Interviewer: The target is a DUF6074 family protein from Bartonella, possibly just one domain of it.

Target sequence: MKNSEKTILIFPQSKRIAKIKRVAEVIVSKQTMKAKNSYWRGIATDLDRKLTELGLSQEDVFAEVNSFSNEVQKELNRLQRTEHWNTTGDAS

Starting binder: SSSSSKIDRKDLEQIKIYYFIIMNAVEAGEPEEAIKELIEELLSRMKSKKVKKLLKKEFKKFFKKGVSEENLEKAFEKIRKELFS

The predicted pose of the binder on its target:
């Protein structure tokens, strides 16, 4: 059965909490900005490819990858605060 | 399928990748020269002359306004709007 307007049901990429946490943790673990960027490129490229293969439009793929990116950024910020969540007030 | 791609998929992919990369560099307070290098990398990866021209225009404005998260966000929002308008 085929419709001219496909309905593509995917799990929103921004709600893949375990993946987001894992990606952010790996980024944090890289020692240089270049290494962080290289790792991110692989993640984003793979996500773009998979969403495209599922049949999402270019605009929808763009939006999904952006939503995922935003959640990874939030997690990076959280990890940095958690890394400094020690008992000292140095974070202030 | 109604997907009539007028925008090179690889160009869109690179724009998405580099938005994250450049935003994080700006947030980290990287020097303007480092931000410029990342943007030059993005530009060098563009296949479409039209897309490359759009990026060059908006990034030129970005640097004239000053390197900040807010200005970068505005630049990419304008780019996104032009790409899908």
């Amino acid at each position: 059965m085929k419709n001219s307007e496909k309905t593509i049901l995917i799990f929103p990429q921004s709600k893949r909490i375990a993946k987001i946490k894992r990606v952010a943790e790996v980024i944090v673990s890289k020692q240089t900005m270049k290494a962080k960027n290289s790792y991110w490129r692989g993640i984003a490229t793979d996500l773009d490819r998979k969403l495209t293969e599922l049949g999402l439009s270019q605009e929808d793929v763009f939006a999904e990858v952006n939503s995922f990116s935003n959640e990874v950024q939030k997690e990076l910020n959280r990890l940095q605060r958690t890394e400094h969540w020690n008992t000292t007030g140095d974070a202030s | 399928s109604s997907s009539s791609s007028k925008i090179d998929r690889k160009d869109l992919e690179q724009i998405k990748i580099y938005y994250f990369i450049i935003m994080n560099a700006v947030e980290a307070g990287e020097p303007e020269e480092a931000i410029k290098e990342l943007i030059e990398e993005l530009l060098s990866r563009m296949k479409s002359k039209k897309v490359k021209k759009l990026l060059k225009k908006e990034f030129k404005k970005f640097f004239k306004k000053g390197v900040s998260e807010e200005n970068l966000e505005k630049a990419f929002e304008k780019i996104r709007k032009e790409l899908f308008s």

Designer: All structures and binding outcomes here are computer predictions, not measurements.

Interviewer: What happens with I21V+F84Y?

Designer: Binder I21 rests on target N37 and W40, and binder F84 on target Q58, E59 and F62. The pair is predicted to destabilize the complex severely. No reliable pose emerges, so neither the shorter branch nor the added hydroxyl can be singled out.

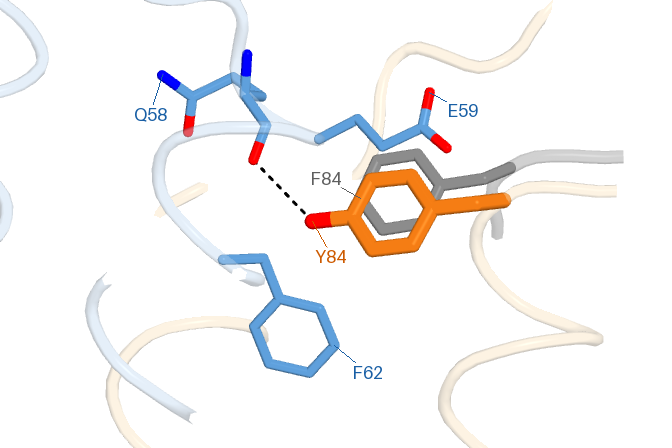
F84Y near target Q58, E59 and F62, with the old side chain gray, the new one orange and target residues blue. Only one of the repeated predictions is pictured each time, with dashes for its possible hydrogen bonds; some don't hold up in repeat predictions, and the text doesn't count them.

Interviewer: And L12V+N24S?

Designer: Binder L12 touches target Q58 and F62, while N24 grazes target Q73 and L76. The calculation strongly disfavors this design. Valine keeps only F62, perhaps for lack of reach. Serine hydrogen-bonds to Q73 and binder R9 picks up Q58, evidently without compensating.

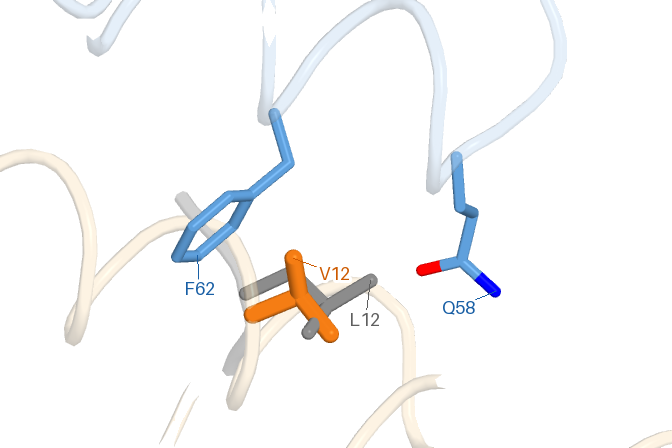
L12V beside target Q58 and F62.

Interviewer: What about F20G?

Designer: Binder F20, on helix 1, nestles among target I27, W40, S69, V72, Q73 and L76. Removing its ring is predicted to diminish binding sharply. Glycine only brushes W40 and S69, probably leaving a largely hydrophobic pocket empty, and it also tends to loosen helices.

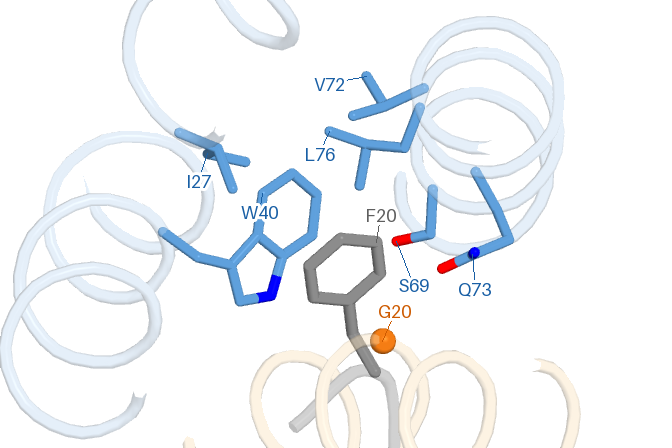
F20G amid target I27, W40, S69, V72, Q73 and L76.

Interviewer: How does K6I+F20V fare?

Designer: Binder K6, in a loop, has no lasting target contact, and F20 occupies that pocket. Together they are predicted to be very harmful, with no dependable placement of the binder. Valine may be too small, though K6I could contribute.

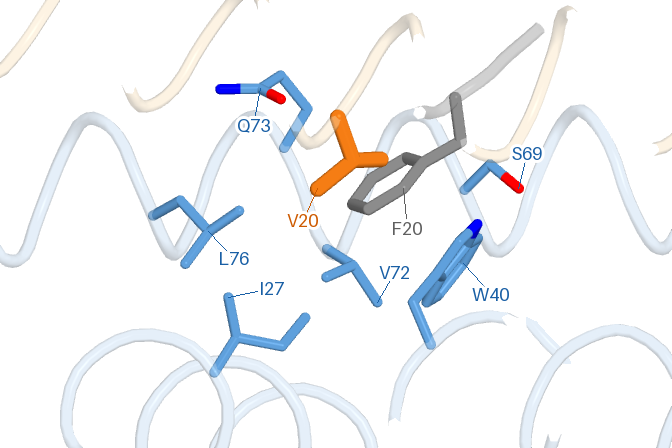
F20V amid target I27, W40, S69, V72, Q73 and L76.

Interviewer: And E27Y+F84D?

Designer: Binder E27 skims target N77, and F84 lies against target Q58, E59 and F62. This is heavily disfavored by the calculation, and the pose is uncertain. Aspartate would replace a ring with a negative charge near E59, a plausible but unseparated cause.

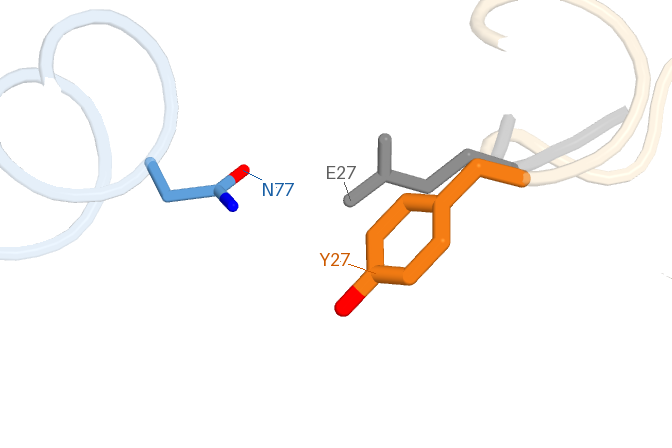
E27Y laid onto the earlier design's pose, near target N77.

Interviewer: What does F20M do?

Designer: It replaces the binder's ring in the pocket by target W40, and is predicted to diminish binding. Methionine retains target W40, S69 and V72 but loses I27, Q73 and L76. A flexible hydrophobic chain seems only a partial substitute for a broad ring.

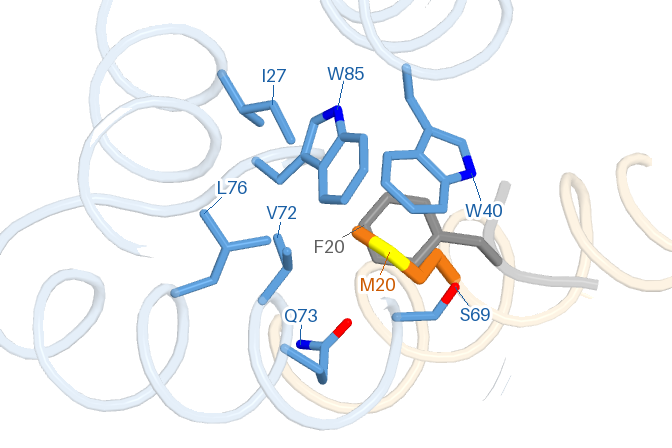
F20M with target I27, W40, S69, V72, Q73, L76 and W85.

Interviewer: And within I17S+F20M+F84W?

Designer: Besides the binder's two rings, this changes I17, which leans on target R41 and makes a backbone hydrogen bond with target W40. The trio is predicted to destabilize the complex greatly, leaving no trustworthy pose. It fares worse than F20M alone, so the other substitutions probably add a cost.

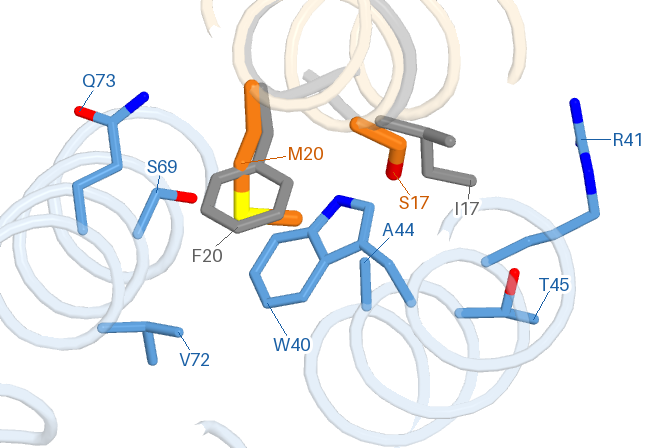
F20M+I17S laid onto the earlier design's pose, near target W40, R41, S69 and V72.

Interviewer: What about L12V by itself?

Designer: Binder L12 spans target Q58 and F62, and shortening it is predicted to be harmful. Valine again keeps only F62, suggesting that leucine's reach matters. The loss is milder than with N24S included.

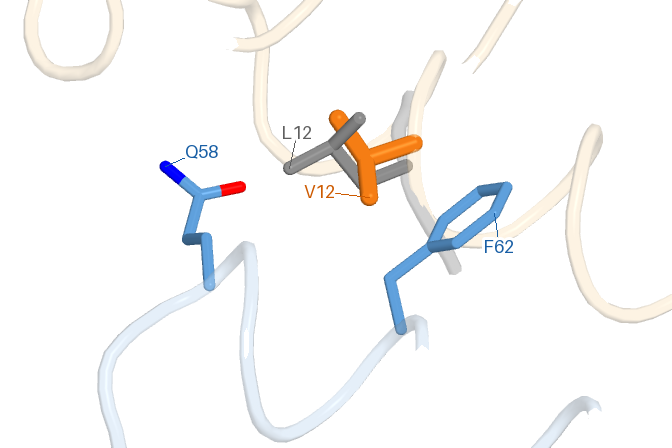
L12V next to target Q58 and F62.

Interviewer: And R80H?

Designer: Binder R80, on helix 4, lies against target F62. The calculation disfavors the substitution. Histidine still touches F62, so the contacts don't explain the drop.

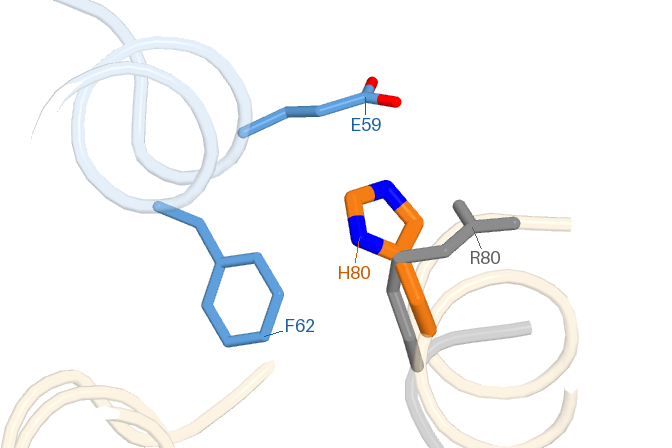
R80H near target E59 and F62.

Interviewer: How about L12A+F20Y?

Designer: Binder L12 covers target Q58 and F62, and F20 sits in the pocket by target W40. Predicted binding diminishes steeply, and the model cannot settle on a pose. Alanine may be too short, or tyrosine's hydroxyl hard to bury.

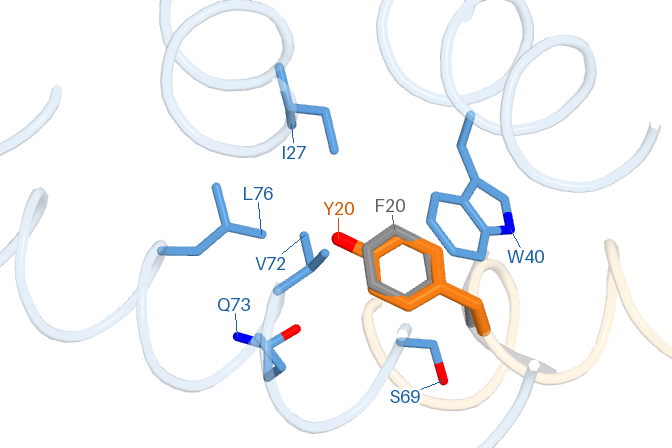
F20Y amid target I27, W40, S69, V72, Q73 and L76.

Interviewer: And L38I+F84M?

Designer: Binder L38, on helix 2, just brushes target N37, while F84 meets target Q58, E59 and F62. The combination is predicted to be highly harmful, with no convincing pose. Both stay hydrophobic, so shape may matter, at the interface or within the binder.

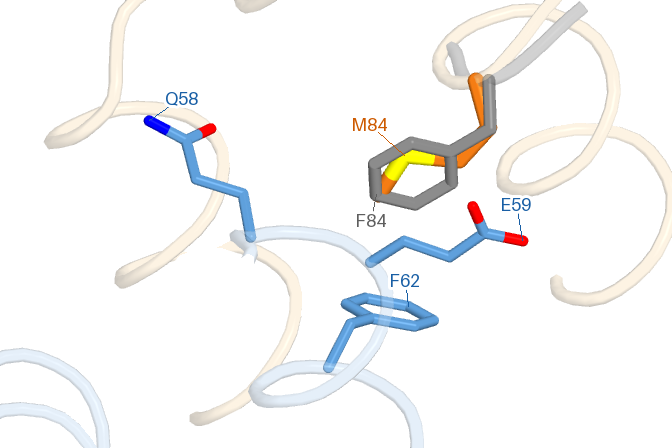
F84M near target Q58, E59 and F62.

Interviewer: What comes of K16S+I21E?

Designer: Binder K16 forms a salt bridge with target D48 and touches F62 and V65, while binder I21 rests on target N37 and W40. The pair is predicted to boost binding and becomes the current lead. Serine hydrogen-bonds to target N66, and glutamate keeps N37 while forming a salt bridge with target R41. Binder E41 also pairs with R41, and binder R9 and F76 gain contacts with target T52 and F62, respectively. Balancing R41's positive charge may help, but the credit can't be divided.

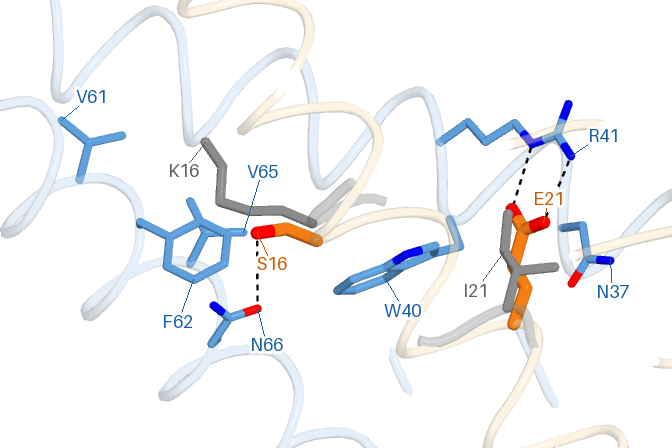
K16S+I21E near target N37, W40, R41, F62, V65 and N66.

Interviewer: From that lead, what about R80E?

Designer: Binder R80 still touches target F62. Reversing its charge is predicted to destabilize the complex drastically, and the binder's position becomes unclear. Repulsion from nearby target E59 is a possible reason.

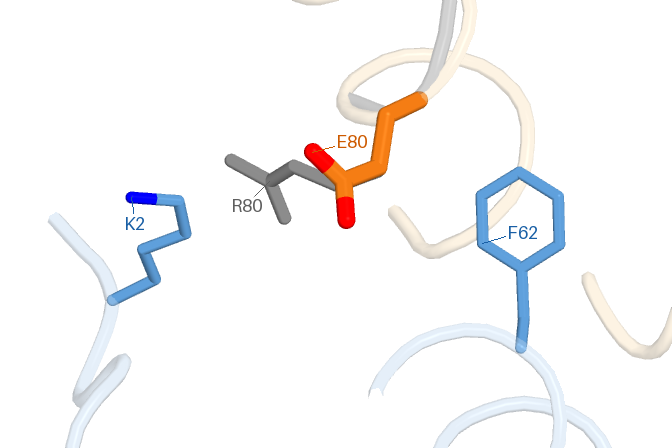
R80E laid onto the earlier design's pose, with target K2 and F62.

Interviewer: And E21G+E77M?

Designer: Binder E21 touches target N37 and pairs with target R41, whereas binder E77 has no persistent target contact. The calculation strongly disfavors this design and gives no firm pose. Glycine would forfeit the salt bridge and could weaken the helix, though E77M may share the blame.

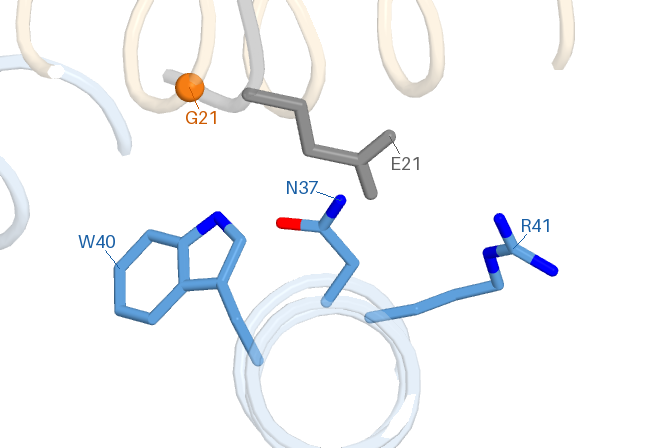
E21G near target N37, W40 and R41.

Interviewer: What does M23L do?

Designer: In the current lead, binder M23 makes no consistent target contact. Leucine is predicted to be helpful, and is carried forward. It settles against target Q73, while binder Y19 gains target N66 and S69 and a hydrogen bond to N70. Some contacts go, including binder E27's hydrogen bond to Q73 and F76's contact with target F62. The less flexible leucine may seat this stretch of helix better.

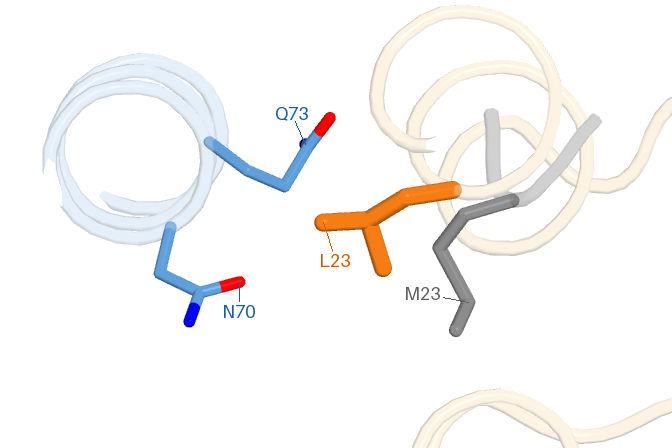
M23L beside target N70 and Q73.

Interviewer: And N24M+F76I+R80H?

Designer: Binder N24 now hydrogen-bonds to target Q73, F76 has no stable target contact, and R80 touches target F62 and forms a salt bridge with E59. The trio is predicted to stabilize the complex and becomes the current lead. Methionine reaches target M33, K36 and L76, isoleucine grazes F62 and N66, and histidine hydrogen-bonds to E59 while keeping F62. Binder L83 gains F62, though F20 loses L76. Methionine's added hydrophobic contact could explain the gain, but it isn't isolated. R80H was disfavored alone earlier, so it may be a cost here too, or depend on its surroundings.

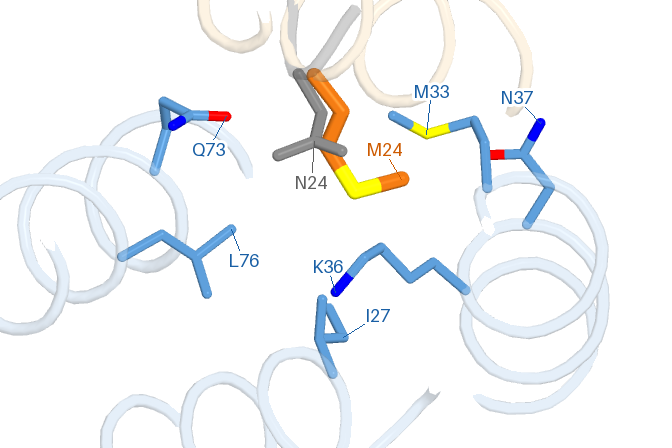
N24M near target M33, K36, Q73 and L76.

Interviewer: What about Q14D+F20I?

Designer: Binder Q14 has no regular target contact in this lead, while F20 touches target I27, W40, S69, V72 and Q73. These substitutions are predicted to diminish binding greatly. Aspartate stays unengaged, isoleucine keeps only W40, and binder I17 loses its backbone hydrogen bond. New contacts elsewhere, such as binder M24 with W40, apparently cannot offset an underfilled pocket.

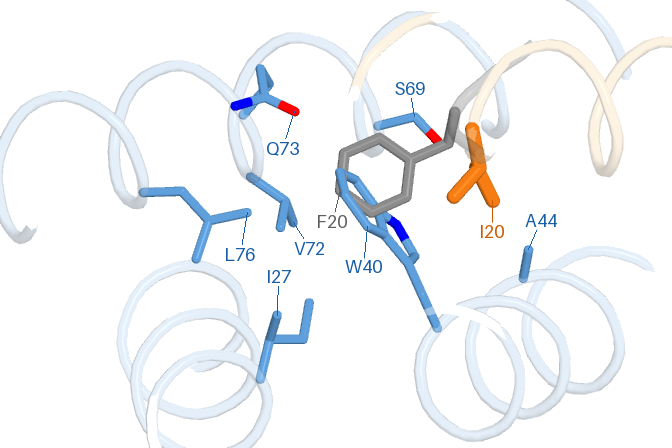
F20I amid target I27, W40, S69, V72, Q73 and L76.

Interviewer: And E13S?

Designer: Binder E13 hydrogen-bonds to target T45 but sits near the like-charged target D48. Serine is predicted to be harmless, with no real gain, so the lead keeps E13. Serine only skims D48, binder R9 loses target T52, and binder E27 gains a hydrogen bond to target N77. Relieved repulsion may roughly cancel the lost bonds.

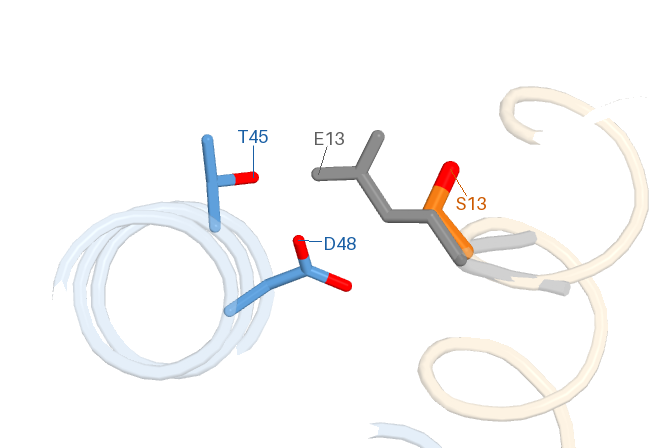
E13S near target T45 and D48.

Interviewer: How does R9M+E69L+F84R fare?

Designer: Binder R9 forms a salt bridge with target D48 and a hydrogen bond with T52. Binder E69 brushes target N77, and F84 covers target Q58, E59 and F62. The calculation strongly disfavors the set. Methionine touches Q58 instead, leucine makes no lasting contact, and arginine keeps only E59. Binder E13, S16 and H80 also lose hydrogen bonds. Losing both the charge pair and the ring against F62 probably hurts, in unknown shares.

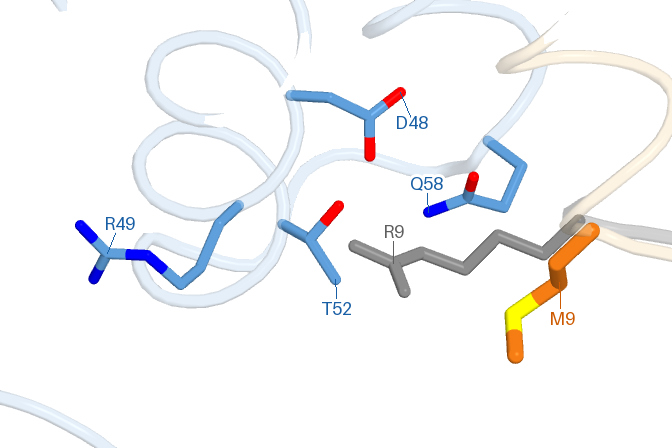
R9M near target D48, R49, T52 and Q58.

Interviewer: Which design is best overall?

Designer: The one carrying K16S+I21E+M23L+N24M+F76I+R80H, predicted to bind far better than the start, with a confidently modelled interface.

Final binder: SSSSSKIDRKDLEQISIYYFEILMAVEAGEPEEAIKELIEELLSRMKSKKVKKLLKKEFKKFFKKGVSEENLEKAIEKIHKELFS

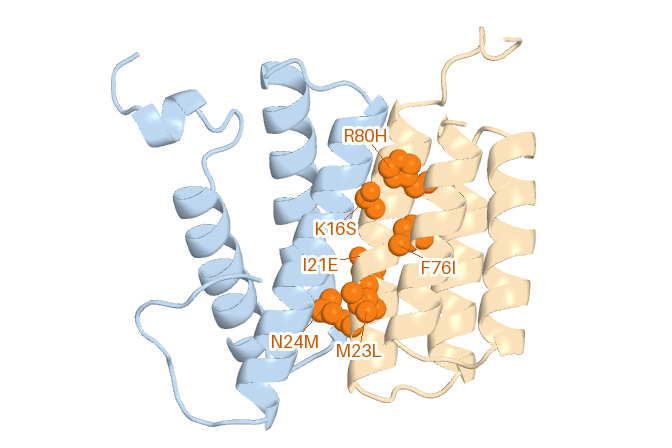
The whole final complex, with the target pale blue, the binder pale orange and side chains that differ from the start as orange spheres.

Interviewer: So what does this target want from a binder?

Designer: The predictions favor phenylalanine at binder position 20, in the pocket by target W40 and V72, with leucine at 23 against target Q73. Around target F62 they favor leucine at binder 12 and probably phenylalanine at 84, although that ring was only ever replaced alongside other substitutions.

With less certain individual credit, they favor binder methionine at 24 reaching target M33 and L76, glutamate at 21 facing target R41, serine at 16 bonding to target N66, and arginine at 9 facing target D48. Binder position 13 tolerates serine, and 80 can hold arginine or, in the later setting, histidine. The calculations argue against giving up the ring at binder 20, shortening 12, or placing a negative charge at 80, near target E59.